Interviewer: What chemical problem does this site pose?

Designer: A binder has to cover exposed strands and a neighboring helix where charged and hydrophobic side chains lie close together. Burying the hydrophobic ones risks cutting the charges off from water. The target is UPF0212 protein TSIB_1358 from Thermococcus sibiricus.

Interviewer: The target sequence is: MGDYIVVLEAPIIVREVESADDAINVAVSKVAKALNKEKLDFVRVEIGYSQCPVCGSPFESAFVIGNVGLVGIYLTLKVFNAQSLEHAERIAKAVVGKALKKVPLKVFEIKEFHDGKEEGIELNNHKNEF

The starting antibody Fv, numbered sequentially along each chain, is: VH: EVQLVQSGAEVKKPGASVKVSCKASGYTFTSSSIHWVRQAPGQGLEWIGYIDPEKGTTTYRRKFQGRVTMTADTSTSTVYMELSSLRSEDTAVYYCARAAGGGASDGLDYWGQGTLVTVSS VL: DVQVTQSPSSLSASVGDRVTITCRSSQSLLYWPLFLYISWYLHKPGKAPQLLIYEASNRASGVPDRFSGSGSGTDFTLTISSLQPEDFATYYCQQLGLFYSTFGQGTKVEIK

Predicted complex (target, then binder):
């Protein structure tokens, strides 16, 4: 049993956008609304950064072509009392996936921690059973 | 108790490189990212970047990209920061610091004692 | 890059005073729930910085109750409710995320 910090990578597709900044705003609003509807206000949402393959400089992970945007969104949450790292991953994907339906989620980072006093997903006999 | 112990002060000439070490103890070394922060004389704190010691992955502030390299040795629980092509503006106290809670987005709860690097002709 | 700017750059105060320091982001950190990556640090000459507040409002372990943080969007505040002799120092805010971080320029709190 352990407590884990899980960061999920979420590719968010948005339409009717004209710029990378527009795509970011729309994607963040869409994700935030979906998380709030599922009462996941403890999930942290962050825009990804990519490195330019020519100069190495970081830029926000948002691309627009034909008024369709692809935005890299990163979601951080804590999973308490998981049986293993793999169990924490499955739970994080299930919980976030319920809010972000049809969005493929990939683990960006997962680490065990021991100072887990923050809000998150508590796995115990009666609170976290489906 | 968490401790970060850094290597000693260095004096370098312009154009040289410096490699500062940061030895961690009192926690699971691979559970937290290590950040590097500097303070030049009379200036504020300046973030340089961080390393995930488990994966060896790094993120550097743009102004240091191409001049800084961070590495981790899990067998000794030590992180290194190497800064090349030194200039007089690189004279500063360099700190390593641990991210609280293990994630890169958490505050920096434990800091090394600092390493003075002096770059002078 | 997101910039963070502190104000004031320095202030003079007496023991027992209420002190307020602000940190303003050049871009809104209010992508709910994207924001709240603001931390506050105390720094004295010859010592390493000390974490006071993380995630805008949470006190770090061992930090006295007189320190509190608040704010959202572009504006964040550190408050010291009753200044103590050990609180004369320089204070920094930091925006810290998965991919990069920036510090404010600092606020020096001096004895009046």
């Amino acid at each position: 049993m352990g407590d884990y910090i899980v960061v999920l990578e979420a590719p968010i597709i948005v339409r009717e956008v004209e710029s990378a900044d527009d795509a970011i705003n729309v994607a963040v609003s869409k994700v935030a609304k979906a998380l709030n509807k599922e009462k996941l206000d403890f999930v942290r949402v962050e825009i990804g950064y990519s490195q330019c393959p020519v100069c190495g400089s970081p830029f926000e992970s948002a691309f627009v072509i034909g008024n369709v945007g692809l935005v890299g969104i990163y979601l951080t949450l804590k999973v308490f009392n998981a049986q293993s790292l793999e169990h924490a991953e499955r739970i994080a994907k299930a919980v976030v996936g319920k809010a972000l339906k049809k969005v493929p989620l990939k683990v960006f980072e997962i680490k065990e921690f021991h100072d887990g006093k923050e809000e998150g997903i508590e796995l115990n006999n009666h609170k976290n059973e489906f | 108790e968490v401790q970060l112990v850094q290597s000693g002060a260095e004096v370098k000439k312009p154009g040289a490189s410096v490699k500062v070490s940061c030895k961690a103890s009192g926690y699971t070394f691979t559970s937290s990212s290590i950040h590097w922060v500097r303070q030049a004389p009379g200036q504020g704190l300046e973030w340089i970047g961080y390393i995930d010691p488990e994966k060896g992955t790094t993120t550097y502030r743009r102004k240091f990209q191409g001049r800084v390299t961070m590495t981790a040795d899990t067998s000794t629980s030590t992180v290194y920061m190497e800064l090349s092509s030194l200039r007089s503006e690189d004279t500063a106290v360099y700190y390593c610091a641990r991210a609280a809670g293990g994630g890169a987005s958490d505050g920096l709860d434990y800091w090394g004692q600092g390493t003075l690097v002096t770059v002078s002709s | 890059d997101v910039q963070v700017t502190q104000s004031p750059s320095s202030l003079s105060a007496s023991v027992g005073d209420r002190v307020t320091i602000t940190c303003r982001s050049s871009q809104s950190l209010l992508y709910w729930p994207l924001f709240l990556y603001i931390s506050w640090y105390l720094h004295k000459p010859g010592k390493a910085p000390q974490l006071l507040i993380y995630e805008a409002s949470n006190r770090a372990s061992g930090v006295p109750d007189r320190f509190s943080g608040s704010g959202s969007g572009t504006d964040f505040t550190l408050t010291i409710s009753s200044l103590q002799p050990e609180d004369f120092a320089t204070y920094y805010c930091q925006q810290l995320g998965l991919f990069y971080s920036t510090f404010g320029q600092g606020t020096k709190v001096e004895i009046k």

How are variants judged?

Designer: Each is compared with the reference, the best design so far. Structures and effects alike come from computed predictions of the interface, not from measurements.

Interviewer: What happens with heavy-chain serine 32 to glutamine and light-chain leucine 34 to lysine?

Designer: The pair is predicted to be tolerated, and the reference stays. In the start, the serine grazes target Lys111 and the leucine rests against target Val28 and Val45. The variant has no reliable pose, so contacts cannot explain why replacing that leucine costs nothing overall.

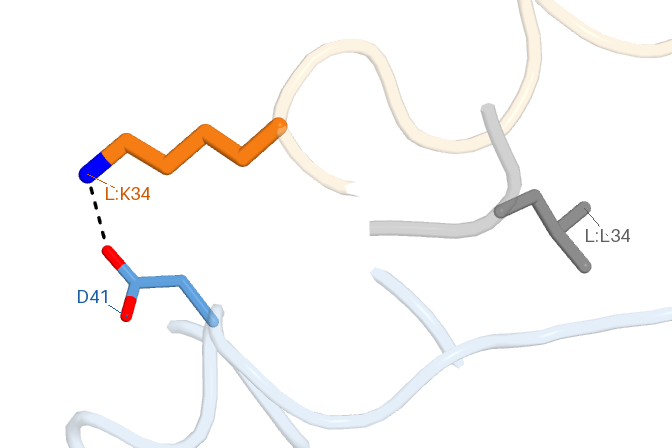
Light-chain leucine 34 to lysine near target Asp41, with the old side chain gray, the new one orange and the target blue. These views use one predicted model apiece and draw its polar contacts as dashes; the text counts only contacts that most of the models share.

Interviewer: And heavy-chain aspartate 52 to tryptophan with light-chain tyrosine 37 to tryptophan?

Designer: That probably scores below the reference. The aspartate forms a salt bridge with target Lys111, although it also lies near the like charge of target Glu109. The tyrosine sits against target Arg44 and Glu46. Lost charge pairing or excess bulk could be responsible, but the new placement is uncertain.

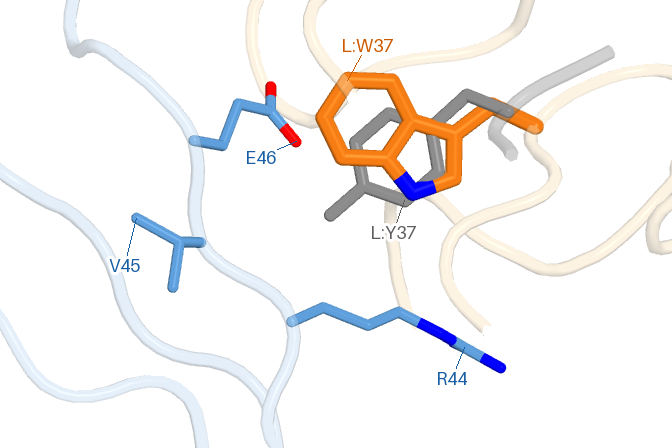
Light-chain tyrosine 37 to tryptophan beside target Arg44, Val45 and Glu46.

Interviewer: What about light-chain leucine 30 to tyrosine and tyrosine 100 to threonine?

Designer: They score level with the reference and are not kept. Where the leucine has no steady contact, the new tyrosine reaches target Ile24, Ile47 and Glu60, pairing backbones with Ile47. The threonine still touches target Tyr49 but loses the hydrogen bond to it. The pose also shifts, breaking the salt bridge from light-chain Glu55 to target Arg44, so gains and losses may cancel.

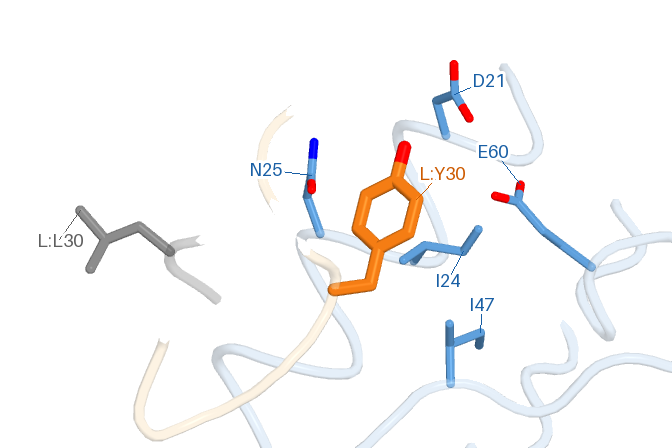
Light-chain leucine 30 to tyrosine with target Ile24, Ile47 and Glu60.

Interviewer: Take heavy-chain glycine 102 to glutamine, with light-chain proline 33 to valine, leucine 36 to glutamine and tyrosine 54 to glycine.

Designer: This set is predicted to be damaging. None of the original residues does more than brush the target, and the variant cannot be placed reliably. Glycine and proline strongly influence backbone shape, so altered loops are a possible cause.

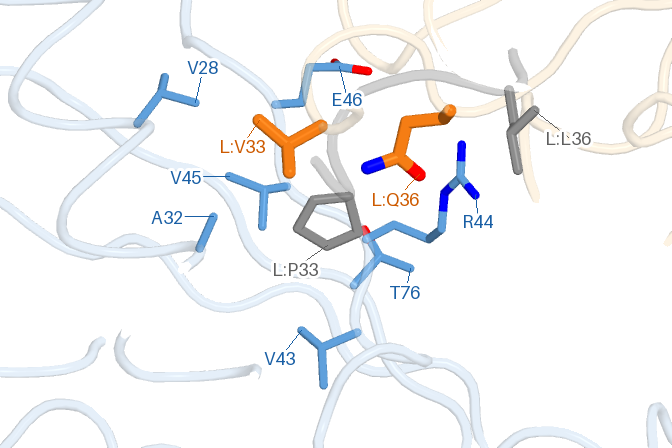
Light-chain proline 33 to valine and leucine 36 to glutamine near target Val43, Arg44 and Val45.

Interviewer: How do light-chain tyrosine 31 to threonine and leucine 98 to isoleucine fare?

Designer: They are predicted to be tolerated, without displacing the reference. The threonine gives up contact with target Ile24. The isoleucine loses target Val7 and Tyr74 but keeps both the packing and the backbone hydrogen bond with target Glu46. In the shifted pose, a new bond from the heavy-chain Ser105 backbone to target Arg44 may compensate.

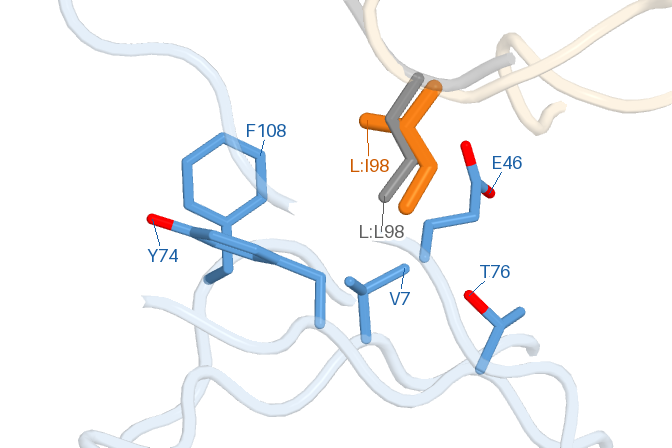
Light-chain leucine 98 to isoleucine among target Val7, Glu46 and Tyr74.

Interviewer: And heavy-chain threonine 30 to tryptophan with glutamate 54 to tyrosine?

Designer: The variant scores below the reference. Both original residues engage target Lys111, the threonine through its backbone and the glutamate through a salt bridge. No trustworthy pose emerges, but this is another setback involving an acid beside that lysine, which suggests the charge pairing matters.

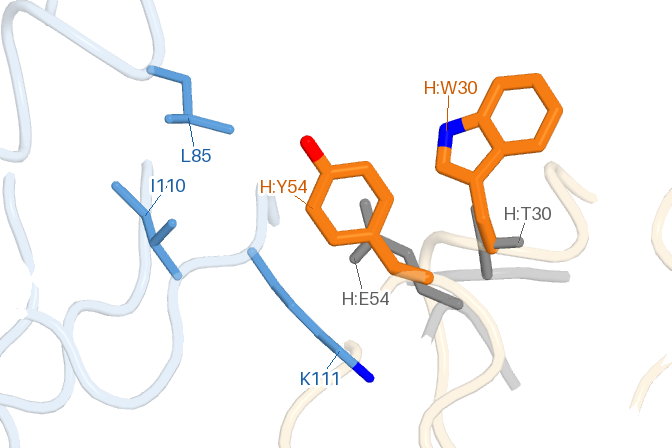
Heavy-chain threonine 30 to tryptophan and glutamate 54 to tyrosine near target Ile110 and Lys111.

Interviewer: What of light-chain tyrosine 37 to tryptophan with phenylalanine 99 to methionine?

Designer: Together they are predicted to be damaging. The phenylalanine lies against target Gly48, Tyr49, Tyr74 and Phe108, an aromatic patch that suits a ring. However, light-chain Trp37 also appears in an earlier probable loss, and with the new pose unresolved, neither swap can be singled out.

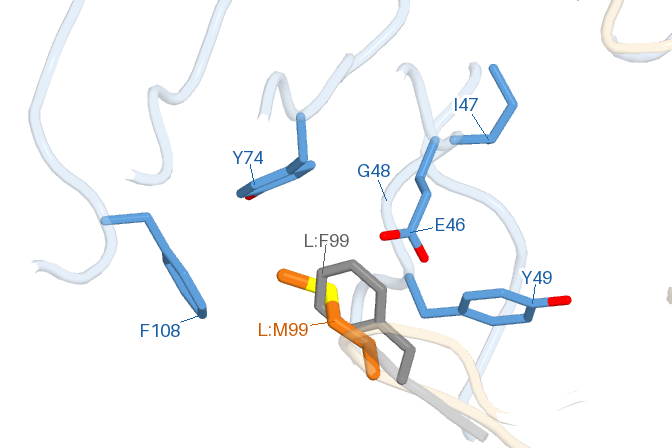
Light-chain phenylalanine 99 to methionine among target Tyr49, Tyr74 and Phe108.

Interviewer: What comes of heavy-chain glycine 101 to leucine and serine 105 to valine?

Designer: This variant scores above the reference and replaces it. Both swaps lie in CDR-H3. The glycine only skims target Ile5 and Phe113, whereas the leucine settles against both and against target Asp115. The valine just reaches target Arg44, where the serine has no steady partner. Covering hydrophobic surface plausibly explains the gain, though the swaps are not separated.

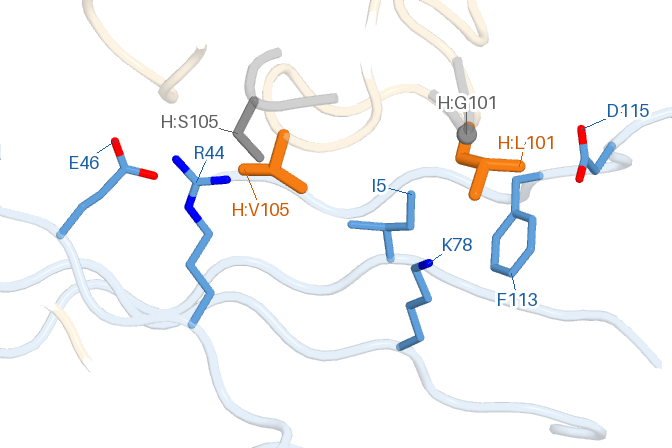
Heavy-chain glycine 101 to leucine and serine 105 to valine with target Ile5, Arg44 and Phe113.

Interviewer: Consider heavy-chain serine 33 to histidine and alanine 100 to leucine, with light-chain leucine 29 to arginine and phenylalanine 35 to aspartate.

Designer: That scores far above the reference, and all four swaps carry forward. None of the old residues holds a steady contact. In a shifted pose, the histidine hydrogen-bonds to target Glu109 and the arginine leans on target Asn25. The new leucine and aspartate stay clear of the target, so any contribution from them is presumably indirect. The credit belongs to the set.

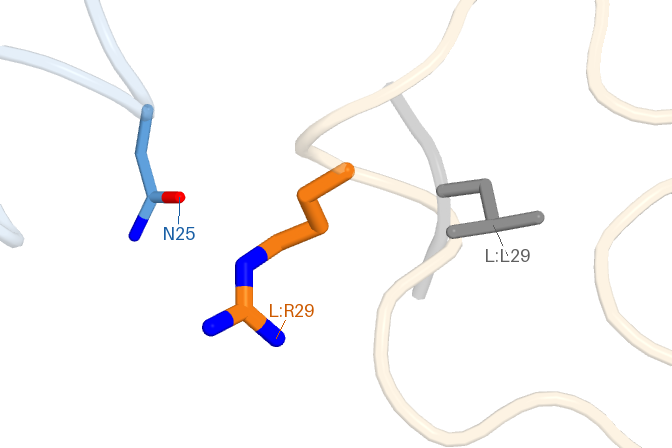
Light-chain leucine 29 to arginine beside target Asn25.

Interviewer: And heavy-chain histidine 33 to serine with light-chain tryptophan 32 to valine?

Designer: The pair is predicted to be damaging. Serine forfeits the bond to target Glu109. The tryptophan spans target Ala32, Leu35, Asn36, Asp41 and Val45 and pairs backbones with Val45, while valine retains only packing against Ala32 and Val45. Either loss could matter, and the pose moves too.

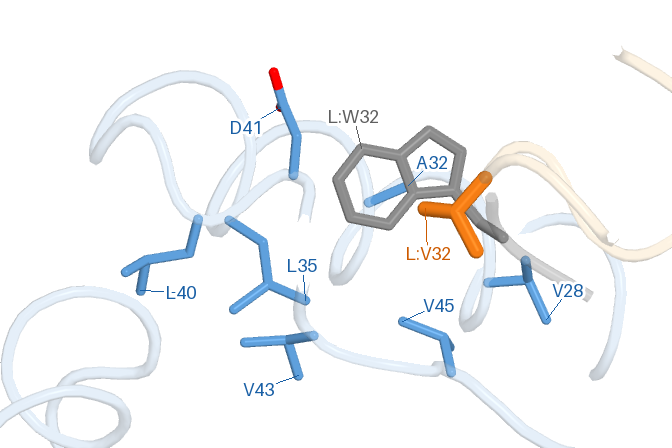
Light-chain tryptophan 32 to valine near target Ala32, Leu35 and Val45.

Interviewer: How about heavy-chain threonine 30 to aspartate, with light-chain leucine 30 to valine, glutamate 55 to aspartate and phenylalanine 99 to glutamine?

Designer: The score is about unchanged, so the reference stands. Despite a shift in pose, heavy-chain Asp30 keeps the backbone bond to target Lys111, and light-chain Asp55 keeps the salt bridge to target Arg44. The valine loses target Ile24 and Ile47. The glutamine leaves most of the aromatic patch but touches target Tyr49 and bonds to its backbone, so a ring there seems replaceable.

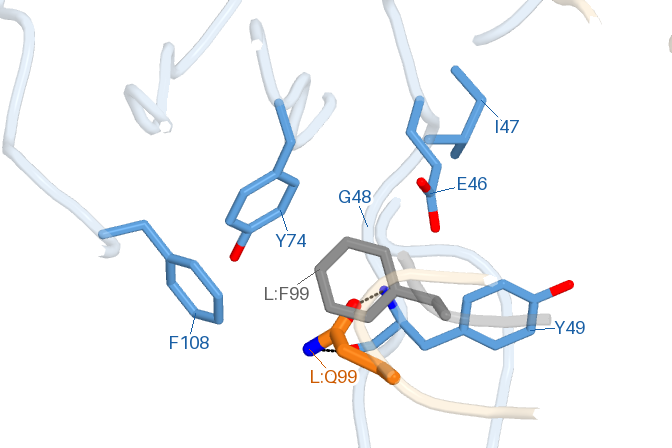
Light-chain phenylalanine 99 to glutamine with target Gly48, Tyr49, Tyr74 and Phe108.

Interviewer: What about light-chain tryptophan 32 to aspartate and tyrosine 37 to methionine?

Designer: They probably score below the reference. The aspartate merely brushes target Val28 and Val45, a hydrophobic setting that likely suits a charge poorly, and the backbone pairing is gone. The methionine keeps target Glu46 but loses the tyrosine's contact with target Arg44 and its bond to the target Val45 backbone.

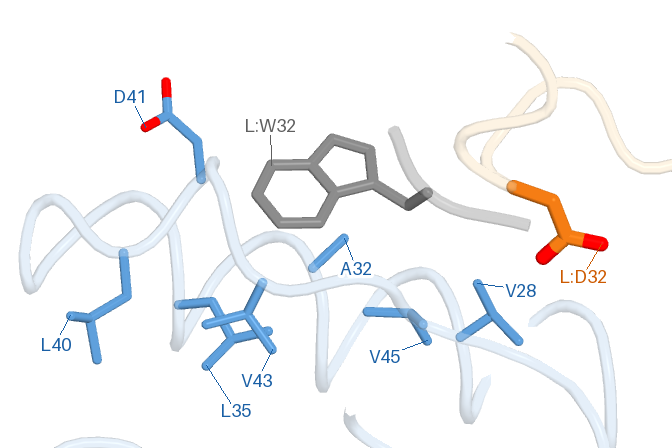
Light-chain tryptophan 32 to aspartate near target Val28, Ala32 and Val45.

Interviewer: And light-chain tryptophan 32 to tyrosine with tyrosine 37 to phenylalanine?

Designer: This pair is predicted to be advantageous and becomes the reference. The new tyrosine touches less than tryptophan, but it keeps target Ala32 and the backbone pairing with target Val45, and adds a hydrogen bond to target Asn36. The phenylalanine loses its predecessor's hydrogen bond yet still covers target Arg44 and Glu46. A well-placed polar group may count for more than sheer size here.

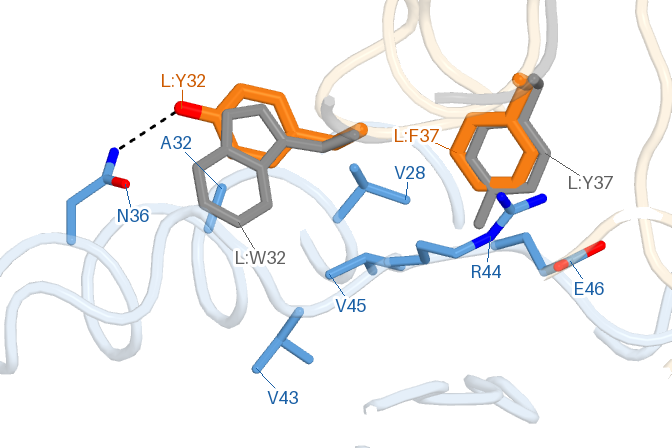
Light-chain tryptophan 32 to tyrosine and tyrosine 37 to phenylalanine with target Ala32, Asn36, Arg44 and Glu46.

Interviewer: How do heavy-chain leucine 101 to glutamine and valine 105 to aspartate compare?

Designer: They score slightly below the reference. There, both residues touch target Ile5, with the leucine also on target Glu109 and the valine on target Lys78. The glutamine instead hydrogen-bonds to that lysine, and the aspartate forms a salt bridge and a backbone bond with target Arg44. These polar contacts seem not quite to repay the lost packing.

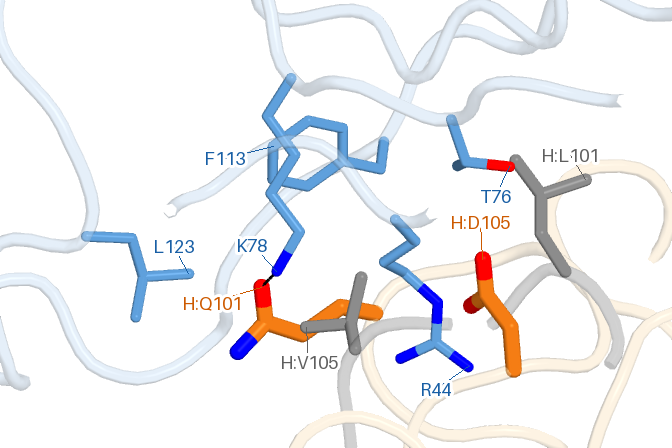
Heavy-chain leucine 101 to glutamine and valine 105 to aspartate near target Arg44 and Lys78.

Interviewer: What happens with heavy-chain valine 105 to phenylalanine and light-chain leucine 36 to arginine?

Designer: They are predicted to be tolerated but are not adopted. The phenylalanine trades packing against target Ile5 and Lys78 for a backbone bond to target Arg44. The new arginine stays against Arg44 and gains a salt bridge with target Glu119, while losing target Phe42 and the leucine's backbone bond to Arg44. It looks like an even exchange.

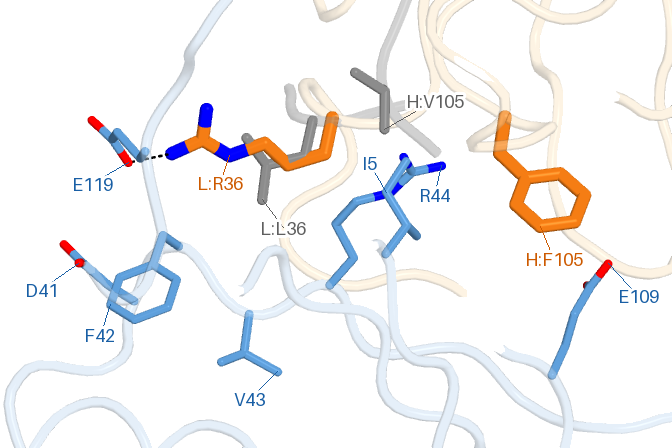
Heavy-chain valine 105 to phenylalanine and light-chain leucine 36 to arginine with target Ile5, Arg44 and Glu119.

Interviewer: Take heavy-chain serine 31 to arginine and leucine 100 to phenylalanine, with light-chain arginine 29 to histidine and phenylalanine 37 to glutamine.

Designer: The combination is predicted to be damaging. The new arginine reaches target Glu112 and His114, and the histidine adds target Ile24. But heavy-chain Leu100 covers target Ile5 and Phe113 in the current reference, and its replacement does not. The glutamine hardly meets target Arg44 and Glu46, and light-chain Tyr32 loses its bond to target Asn36. Those losses apparently outweigh the additions.

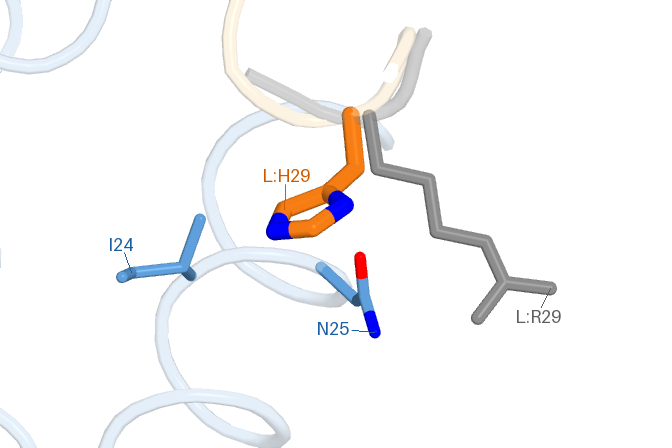
Light-chain arginine 29 to histidine beside target Ile24 and Asn25.

Interviewer: And heavy-chain serine 31 to tyrosine with arginine 98 to serine?

Designer: That scores on a par with the reference, which stays. The tyrosine turns a glancing contact into packing against target Glu112, His114 and Leu123, with a hydrogen bond to Glu112. Heavy-chain position 98 has no steady contact either way. The pose shifts and light-chain Leu36 loses its backbone bond to target Arg44, perhaps offsetting the gain.

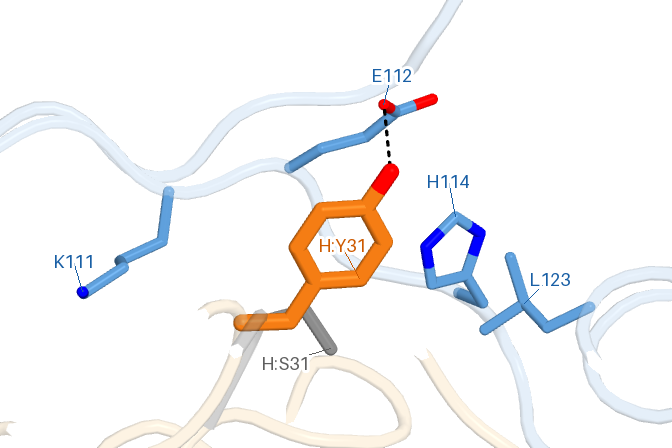
Heavy-chain serine 31 to tyrosine with target Glu112, His114 and Leu123.

Interviewer: What about heavy-chain serine 31 to glutamate and valine 105 to tryptophan?

Designer: The pair is predicted to be tolerated, with no advantage. The glutamate bonds to target His114 but sits near the like charge of target Glu112. The tryptophan keeps the valine's partners and extends to target Arg44, Thr76 and Leu77. Repulsion and lost light-chain contacts with target Arg44 and Glu46 may cancel that extra coverage.

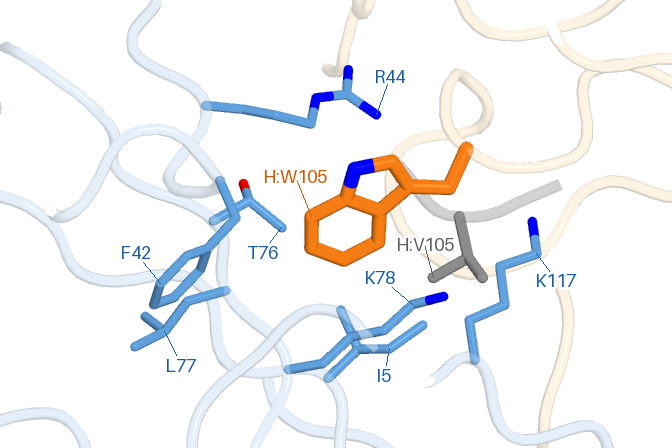
Heavy-chain valine 105 to tryptophan among target Ile5, Arg44, Thr76 and Lys78.

Interviewer: Which design ranks highest overall?

Designer: The variant that introduces light-chain Tyr32 and Phe37. It also carries light-chain Arg29 and Asp35, and heavy-chain His33, Leu100, Leu101 and Val105. It scores far above the start, with a confidently predicted interface.

Its sequence is: VH: EVQLVQSGAEVKKPGASVKVSCKASGYTFTSSHIHWVRQAPGQGLEWIGYIDPEKGTTTYRRKFQGRVTMTADTSTSTVYMELSSLRSEDTAVYYCARALLGGAVDGLDYWGQGTLVTVSS VL: DVQVTQSPSSLSASVGDRVTITCRSSQSRLYYPLDLFISWYLHKPGKAPQLLIYEASNRASGVPDRFSGSGSGTDFTLTISSLQPEDFATYYCQQLGLFYSTFGQGTKVEIK

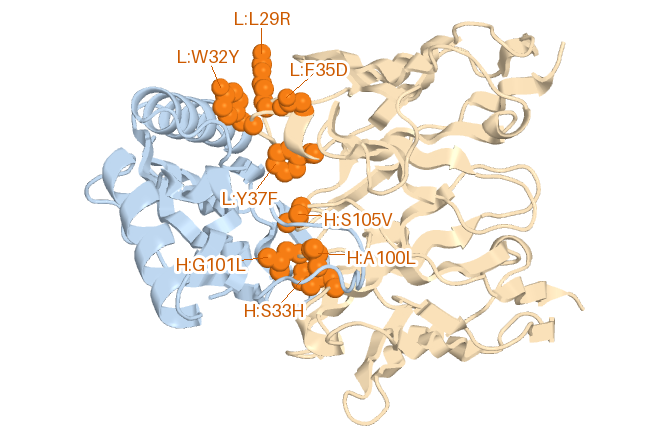
The whole final complex, with the target pale blue, the binder pale orange and side chains that differ from the start as orange spheres.

Interviewer: So what does this target want from a binder?

Designer: Because the swaps come in groups, individual preferences are inferences. On the heavy chain, the predictions favor aliphatic residues at 100 and 101 over target Ile5, with room for valine or an aromatic residue at 105. They also favor heavy-chain acids at 52 and 54 around target Lys111, and a hydrogen-bond partner for target Glu109, such as heavy-chain His33.

On the light chain, they favor backbone pairing from positions 30 and 32 to target Ile47 and Val45. Light-chain position 32 suits a ring, preferably tyrosine reaching target Asn36, and light-chain 37 suits phenylalanine or tyrosine over target Arg44 and Glu46. An acid at light-chain 55 pairs with that arginine, while light-chain 98 and 99 add packing but accept some change.

The predictions argue against replacing the acids around target Lys111 with aromatics, against small residues at light-chain 32, and against tryptophan, methionine or glutamine at light-chain 37. Extra contacts bring no predicted gain when those along target Arg44 to Glu46 are given up for them at the rim.